Scientist: Let's start with the two chains. The target is an ATP-binding protein from Poribacteria bacterium, possibly one domain of it.
Target sequence: MAEKNSQIIKLEIPSSMDFVYLLDAVITEILQQMGFDGDTTDQVNLAVIEAGTNAIKHGNREESQKRAYFDFIMYPEELVVIVQDEGEGFDARTTEDPLNPENLFNSSGRGLFLMEACMDSVDFSQNGTVVTMTKNITS
Starting binder, a 68-residue minibinder: MRREFEVLSRMDLNNNAALYTLREVDSGRTARVFVTAADAVFATTGEDIEDEDLTDDDRDSIREAVRQ

Structure prediction before any mutation:
């Protein structure tokens, strides 16, 4: 089918902010190999770092047994980045709380605004434990 | 008393927003701020200065700094 024109790089890091520099290095190299310009590289870097930080600190709460997962799917004209944590997401709170509108604008919602401002699309799934972001190579 | 900020970098974003990396002049501490087309200023997490550290005067000083 049409999906054979992608290459996938997977990165898995411990739930520690000490390893975020590896995430930065990997995404920077992927963007360079794909031919993204410097400004777009900076945008994607920032969005991916924000998503990774959220996975480690909010999702996994820096618990040593949990890991953060990154899929970099390299299409000919588009990069898809999937960030997944092993956190409880919305499921851990049987009473809703992650969708409180006040939290979106006061502290946690600004990360979502940043990701949306940097990327062409941002989608949360699996009760907030997965974020999928896309960026087109446009010229 | 407003703190002064120096723009270290600017990144134009979608929807006429921009992201700036700033240095507070006296302390050397950094901030990363998102500025919307409507001049709303919000600091992101992950830098020395976070959004709750900014006063309204700081946000005004940042608006002036990014206009230059």
């Amino acid at each position: 089918m049409a999906e054979k024109n992608s290459q996938i790089i997977k990165l898995e890091i411990p739930s520690s902010m000490d390893f975020v520099y590896l995430l930065d290095a990997v995404i920077t190299e992927i963007l360079q190999q794909m031919g993204f310009d410097g400004d777009t590289t900076d945008q994607v870097n920032l969005a991916v770092i924000e998503a990774g930080t959220n996975a480690i600190k909010h999702g996994n709460r820096e618990e040593s047994q949990k890991r953060a997962y990154f899929d970099f799917i390299m299409y000919p004209e588009e990069l898809v980045v999937i960030v997944q944590d092993e956190g409880e997401g919305f499921d851990a709170r049987t009473t809703e709380d992650p969708l409180n509108p006040e939290n979106l604008f006061n502290s946690s919602g600004r990360g979502l605004f940043l990701m949306e401002a940097c990327m062409d699309s941002v989608d949360f799934s699996q009760n907030g434990t997965v974020v999928t972001m896309t960026k087109n190579i446009t010229s | 008393m407003r703190r002064e900020f120096e723009v270290l970098s600017r990144m134009d974003l979608n929807n006429n927003a921009a992201l700036y990396t700033l240095r507070e002049v006296d302390s050397g501490r950094t901030a990363r701020v998102f500025v919307t087309a409507a001049d709303a200023v919000f600091a992101t997490t992950g830098e020395d200065i976070e959004d709750e550290d900014l006063t309204d005067d700081d946000r005004d000083s940042i608006r002036e700094a990014v206009r230059q």

Scientist: Where on the target is the binder meant to sit?

Colleague: The modelled site is mostly helical. One stretch offers D39, D42, Q43 and L46; another offers R110, F113, L114, E116, A117 and C118, with M119 in the loop just after. So it mixes a greasy surface with acids on one side and a positive charge, R110, on the other. Structures and outcomes here are all computed: "superior" means a better predicted interface, and no experiment stands behind it.

Scientist: And how does the starting binder sit there?

Colleague: The prediction gives no placement worth trusting, so its contacts can't be read. It is simply the first parent.

Scientist: Take a mutant with F42V in strand 4 and D51A in a loop. What do F42 and D51 touch in the parent?

Colleague: That can't be said without a reliable placement. The mutant is inferior by the score, so the parent stays. It is still unplaced, so contacts don't explain the drop. It gives up an aromatic ring and a negative charge, and either loss could matter.

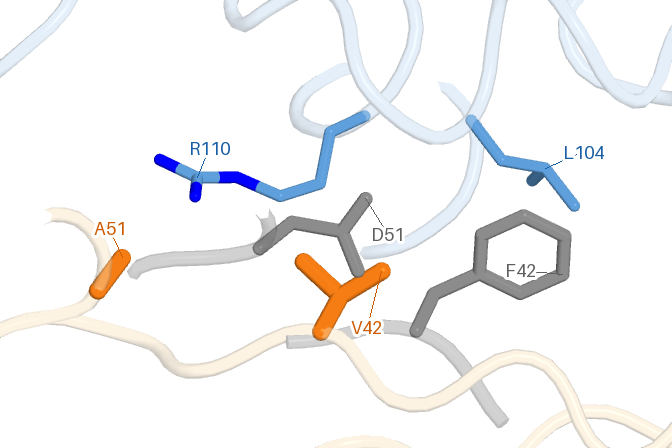
Close-up of the binder mutations F42V and D51A near target L104 and R110, with old side chains gray, new ones orange and target residues blue. In every panel, a dashed line is a polar contact in that particular model; the text follows the consensus of the predictions, so the two can differ.

Scientist: Next, strand 1: M11Q with L13W. Both old residues are greasy, though their partners are equally unknown. How does that mutant do?

Colleague: By the score it is inferior, and the parent is unchanged. Again there is no dependable placement. The mutant swaps a greasy side chain for a polar one and a medium one for a very bulky one, and the pair can't be separated.

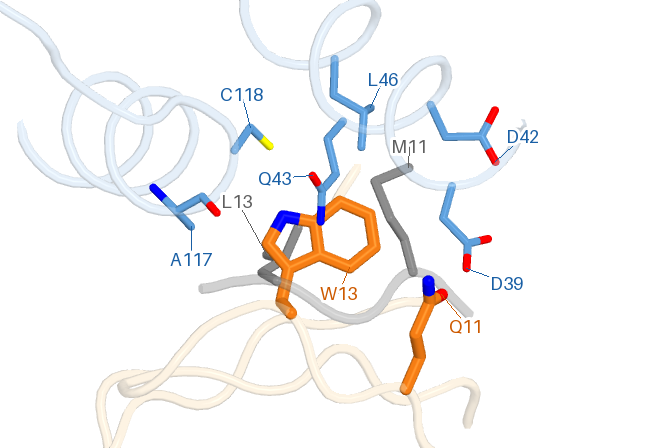
Close-up of the binder mutations M11Q and L13W, with target residues including Q43, L46 and A117.

Scientist: What about F34L in strand 3 together with F42Y in strand 4? One loses its ring; the other keeps it and adds a hydroxyl. The parent's contacts are still unreadable.

Colleague: The score barely separates this mutant from the parent, which is kept. Neither version is placed reliably, so this near-tie says little about either position.

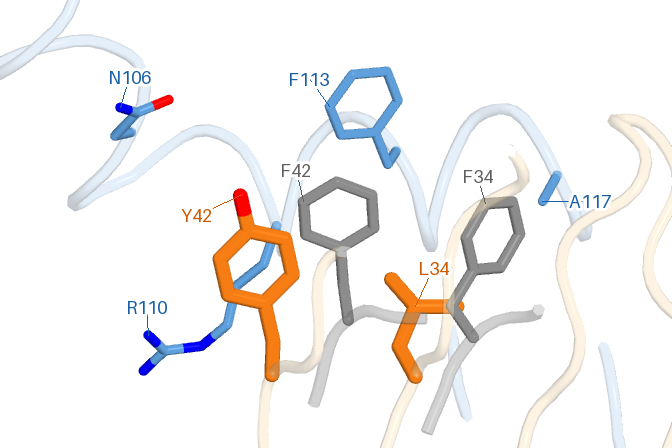
Close-up of the binder mutations F34L and F42Y, with target residues including R110, F113 and A117.

Scientist: Back to strand 1, with D12S and L13W. Again I can't say what D12 or L13 touches.

Colleague: The mutant is inferior, and the parent carries on. W13 has now appeared in two inferior mutants with different companions, which makes its bulk a suspect. It has not been tested alone, and no trustworthy contacts support the idea.

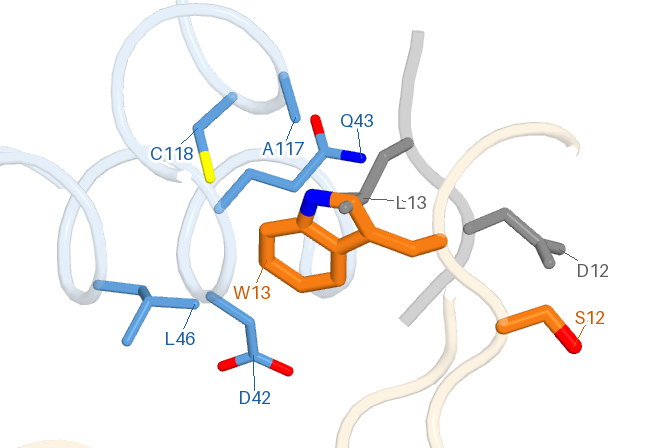
Close-up of the binder mutations D12S and L13W, with target residues including Q43, A117 and C118.

Scientist: Now A40L in strand 4 and T44V in the loop that follows. Both old side chains are small, with no readable partners.

Colleague: This one is superior by the score and becomes the parent. It also brings a placement that can be read: L40 lies against target F105, and V44 against L46 and L114. The likely reason is that both mutations add greasy surface facing greasy residues, though the two arrive together and can't be ranked.

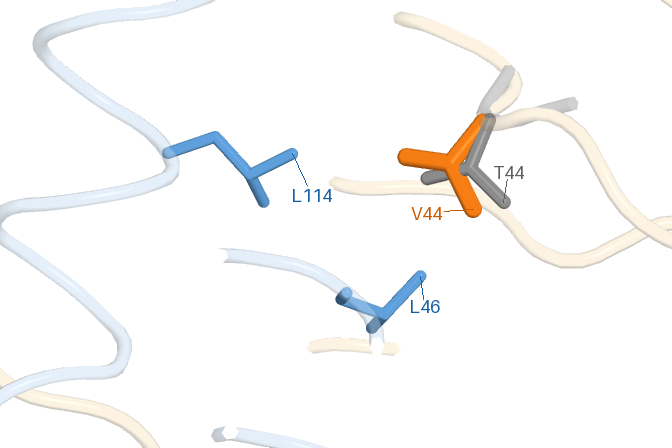
Close-up of the binder mutation T44V near target L46 and L114, with the old binder laid onto the new pose.

Scientist: With contacts visible, consider R32H in strand 3 and D51S in the loop. What are the old residues doing?

Colleague: R32 forms a salt bridge with target D42 and rests on L46, while D51 forms one with R110. The mutant is far inferior, so the parent holds, and the reliable placement is gone. Serine carries no charge and histidine is at best a weak stand-in for arginine, so the probable cause is the loss of two charge pairs at once.

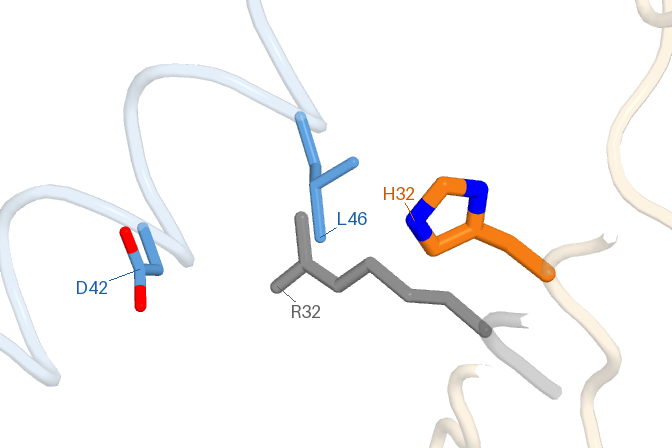
Close-up of the binder mutation R32H near target D42 and L46.

Scientist: A larger set: L13W, N15G, F34M and L40V. L13 touches Q43 and A117, N15 only grazes E116, F34 covers F113, L114 and A117, and L40 meets F105.

Colleague: Far inferior by the score, and the parent is retained. No new contacts can be trusted. Three greasy contact residues change size or shape together, which may spoil the fit, but no single mutation can be blamed.

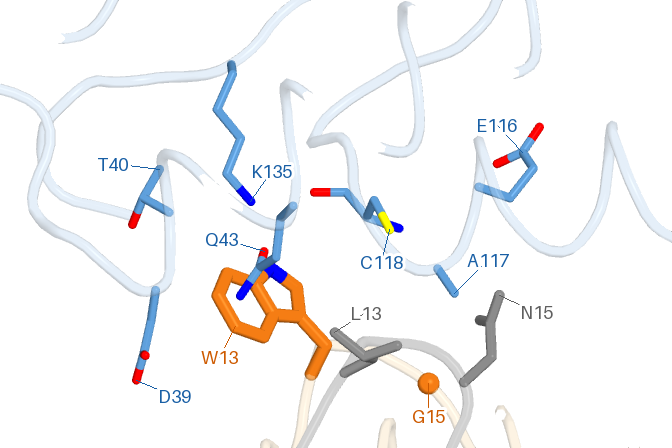
Close-up of the binder mutations L13W and N15G, laid onto the earlier design's pose, with target residues including Q43, E116 and A117.

Scientist: Another four: M11I, N15D, F34R and L40P. M11 sits against target D39 and Q43; the other three have the partners just described.

Colleague: That mutant is also far inferior, leaving the parent in place, and its placement can't be relied on. F34R is a plausible contributor, since it puts a positive charge where a ring meets F113, L114 and A117. The other three mutations may share the blame.

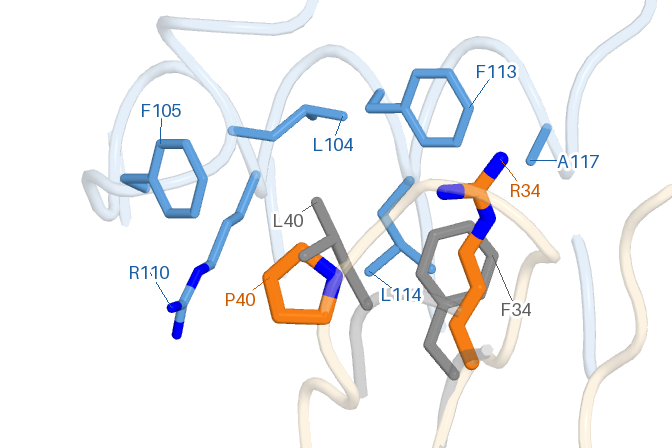
Close-up of the binder mutations F34R and L40P, laid onto the earlier design's pose, with target residues including F105, F113 and L114.

Scientist: Then D12P, L19V, D39G and T55S, in strands 1, 2 and 4 and a loop. That D39 is the binder's own, I take it?

Colleague: Yes, and neither it nor T55 reaches the target. D12 skims Q43, and L19 rests on L46. The mutant is superior and becomes the parent. P12 and V19 keep those same partners, while G39 and S55 still touch nothing. Nearby, L13 adds C118 and L40 adds R110; M11 trades D39 and Q43 for L46, and N14's side chain loses its hydrogen bond to the backbone of M119. These mixed shifts don't show which mutation helps.

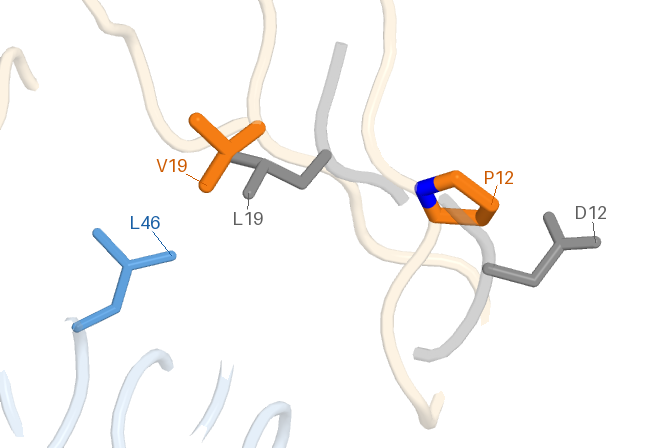
Close-up of the binder mutations D12P and L19V near target L46.

Scientist: E4D, alone, in a loop near the start of the chain?

Colleague: E4 has no target contact. The mutant is level with the parent by the score, so the parent remains. D4 touches nothing either, and the charge is the same on a slightly shorter side chain, which fits a neutral result.

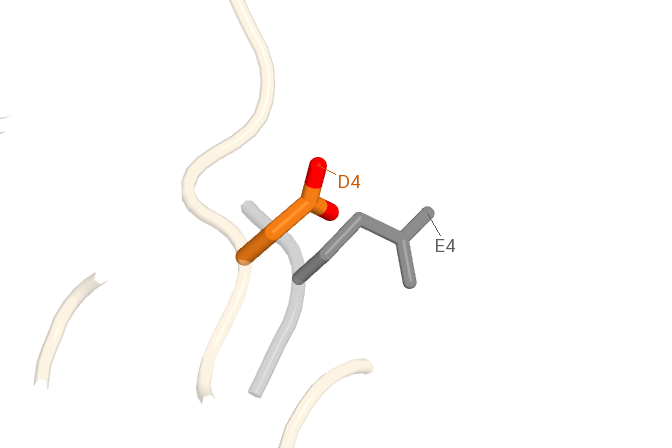
Close-up of the binder mutation E4D, with no target residue close enough to be drawn.

Scientist: How about L40G in strand 4 with D53E in a loop? L40 now lies against R110 and F113, and D53 is free of the target.

Colleague: The pair is inferior, and the parent survives. G40 makes no contact, E53 is as idle as D53, and F42 loses its hold on L114. Removing the leucine side chain probably leaves greasy surface uncovered, though D53E is not ruled out as a contributor.

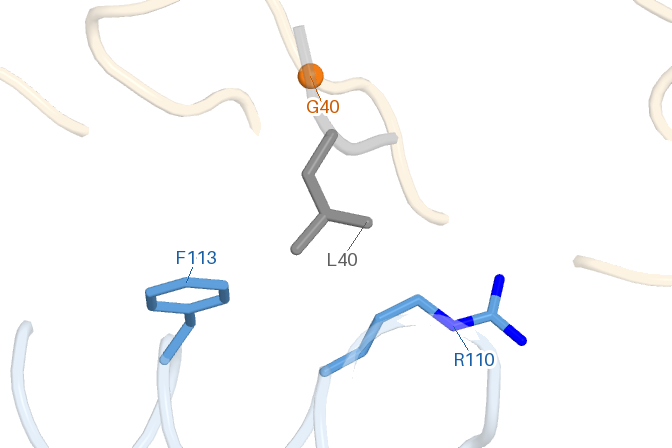
Close-up of the binder mutation L40G near target R110 and F113.

Scientist: A single loop mutation, E47G. Does E47 touch anything?

Colleague: Nothing on the target. Even so, the mutant is superior by the score, and it takes over as parent. G47 makes no contact itself. Elsewhere M11 returns to D39 and Q43, letting go of L46, and N14's side chain gains a hydrogen bond to the backbone of E116. The benefit looks indirect, and the contacts don't say how it arises.

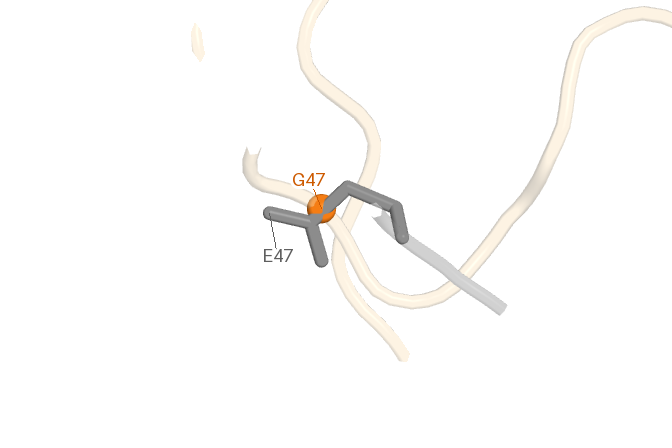
Close-up of the binder mutation E47G, with no target residue close enough to be drawn.

Scientist: F42Y again, this time by itself. F42 sits against R110 and L114.

Colleague: Alone, it is inferior, so the parent keeps F42. Y42 holds both neighbours, and its side chain even gains a hydrogen bond to the backbone of R110. But M11 loses D39 and Q43, and N14 loses its bond to E116. The added polar group may cost more than its new bond returns.

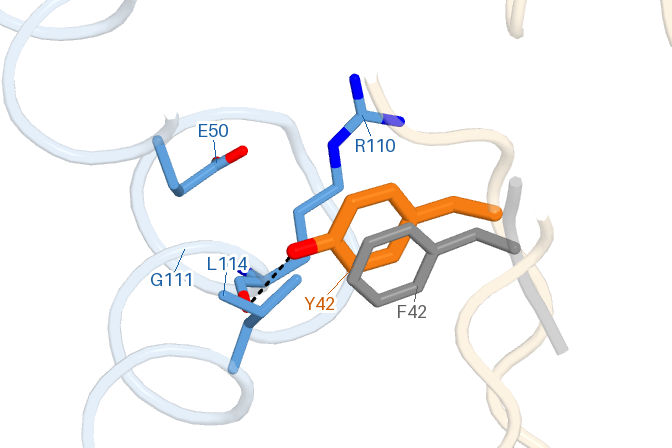
Close-up of the binder mutation F42Y, with target residues including R110 and L114.

Scientist: Now four conservative-looking changes: L13I, L40I, V44A and D51E. L13 meets Q43, A117 and C118; L40 meets R110 and F113; V44 meets L46 and L114; D51 pairs with R110.

Colleague: They look mild, yet the mutant is far inferior and the parent stands. The dependable placement disappears. Charge is kept at 51 and greasiness at 13 and 40, so altered size and shape is the likelier problem, with no way to apportion it.

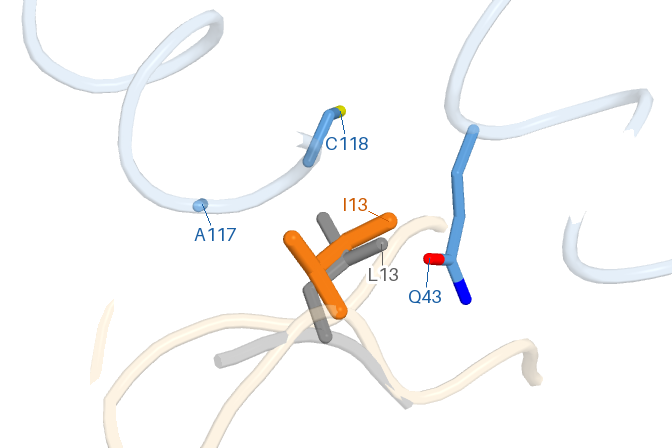
Close-up of the binder mutation L13I, laid onto the earlier design's pose, near target Q43, A117 and C118.

Scientist: P12R and F34M? P12 merely brushes Q43, while F34 covers F113, L114 and A117.

Colleague: Far inferior, with no change of parent. R12's backbone hydrogen-bonds to Q43, and M34 keeps F113 and L114 but drops A117. V19, T36 and L40 pick up L46, F113 and L104 respectively, while M11 loses D39 and N14's side chain loses its bonds to the backbone of E116 and M119. Methionine lacks phenylalanine's ring, which may weaken the cover at 34, but P12R is tangled up in the result.

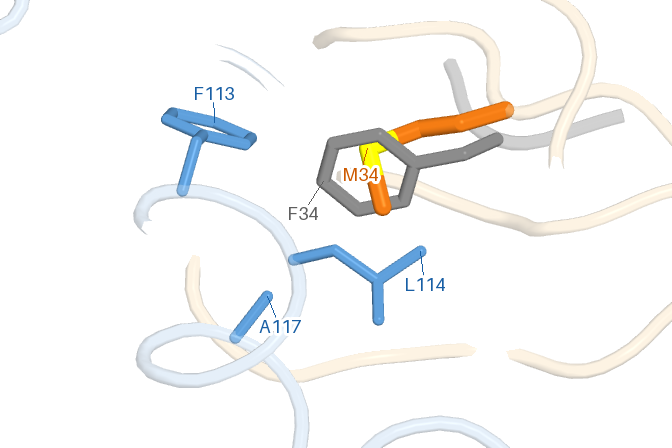
Close-up of the binder mutation F34M near target F113, L114 and A117.

Scientist: E4D returns, now with T45P. T45 is in the loop after strand 4 and rests on target I49.

Colleague: The mutant is superior and becomes the parent. P45 gives up I49 for a faint touch on L46, and D4 remains clear of the target. E4D was neutral alone in an earlier parent, so T45P probably carries the gain. Its contacts shrink, however, so they don't explain why.

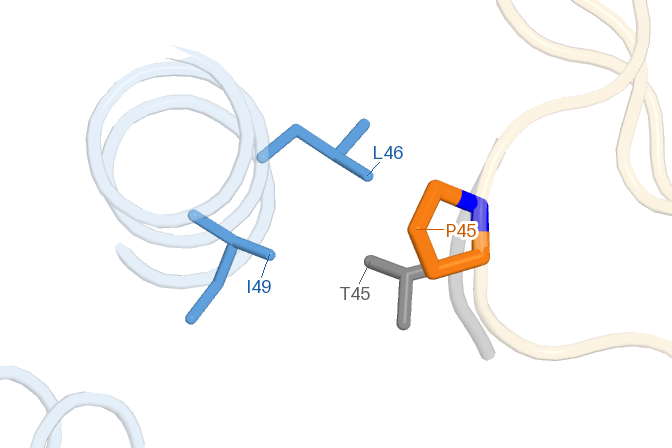
Close-up of the binder mutation T45P near target L46 and I49.

Scientist: And N14S with P45V? What does N14 do in this parent?

Colleague: A great deal. Its side chain hydrogen-bonds to the backbone of E116, A117 and M119, its own backbone bonds with that of A117, and it lies against A117. P45 just grazes L46. The mutant is far inferior, the parent is kept, and no reliable placement remains. Serine is polar but shorter, so it may not sustain that network; P45V could also contribute.

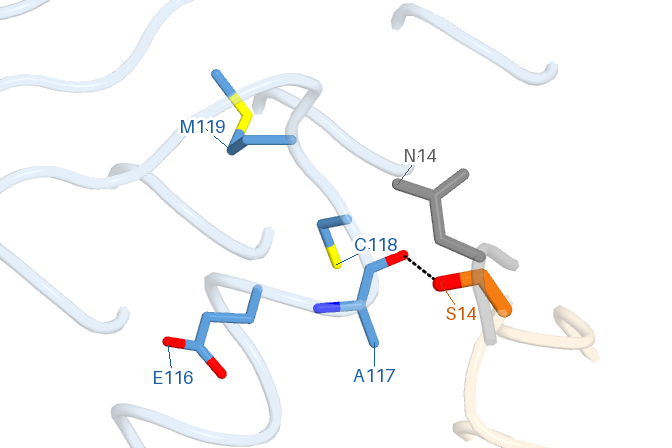
Close-up of the binder mutation N14S, with target residues including E116, A117 and M119.

Scientist: What of M11K and V41Q? M11 lies across D39, D42 and Q43, with two acids among them, and V41 points away from the target.

Colleague: Inferior by the score, so the parent stays. K11 does form a salt bridge with D39, but it no longer covers D42 or Q43, and L40 loses R110 and F113. Q41 stays out of contact. One new charge pair apparently doesn't repay the lost greasy contact, though V41Q is not cleared.

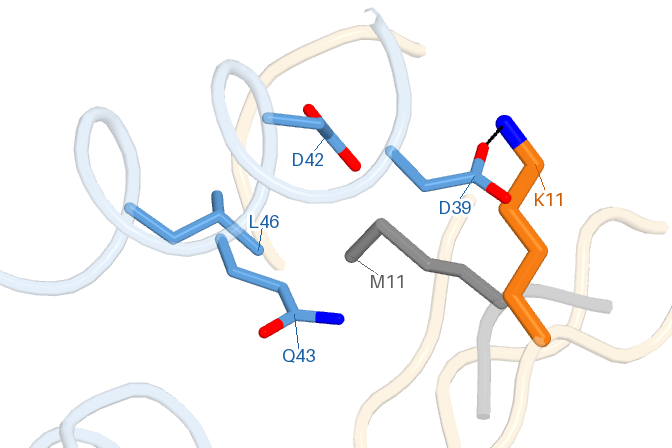
Close-up of the binder mutation M11K, with target residues including D39, D42 and Q43.

Scientist: So which design stands at the end?

Colleague: The one that gained E4D and T45P. It also carries A40L, T44V, D12P, L19V, D39G, T55S and E47G. It is far superior to the start by the score, and its predicted interface is now a confident one.
Final binder sequence: MRRDFEVLSRMPLNNNAAVYTLREVDSGRTARVFVTAAGLVFAVPGGDIEDEDLSDDDRDSIREAVRQ

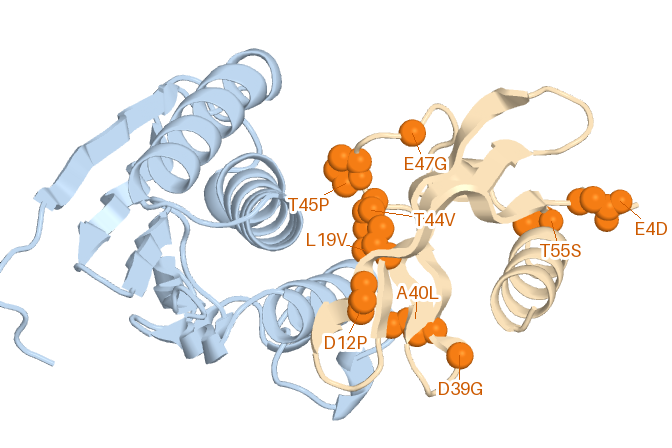
The whole final complex, with the target pale blue, the binder pale orange, and the side chains that differ from the start shown as orange spheres.

Scientist: What does this target want from a binder?

Colleague: The predictions favor a greasy core with a charge pair on either side. In the core, F34 covers F113, L114 and A117; F42 and L40 cover R110 with L114 and F113 respectively; V44 fills in between L46 and L114. Keep the ring at 42 free of a hydroxyl, the one change there tested alone in a readable pose. At 40, leucine is favored: glycine, valine, isoleucine and proline all sit in inferior mutants, always with company. At 34, methionine and arginine fare badly, also in company.

Scientist: And strand 1?

Colleague: It wants M11 over D39, D42 and Q43, L13 against Q43, A117 and C118, and N14 bonding to the backbone around E116 to M119. Avoid tryptophan or isoleucine at 13, serine at 14, and polar or charged replacements at 11, remembering that each was tried alongside other mutations.

Scientist: Which charges matter?

Colleague: R32 facing D42 and D51 facing R110. Keep both; even glutamate at 51 appears in a far inferior mutant, though not alone. R59 sits near R110 with the same charge, an untested spot that might be worth relieving. Away from the core, the predictions favor G47 and probably P45, without contacts that explain why. So protect the contact residues first, and treat loops that touch nothing as places where a change can still count.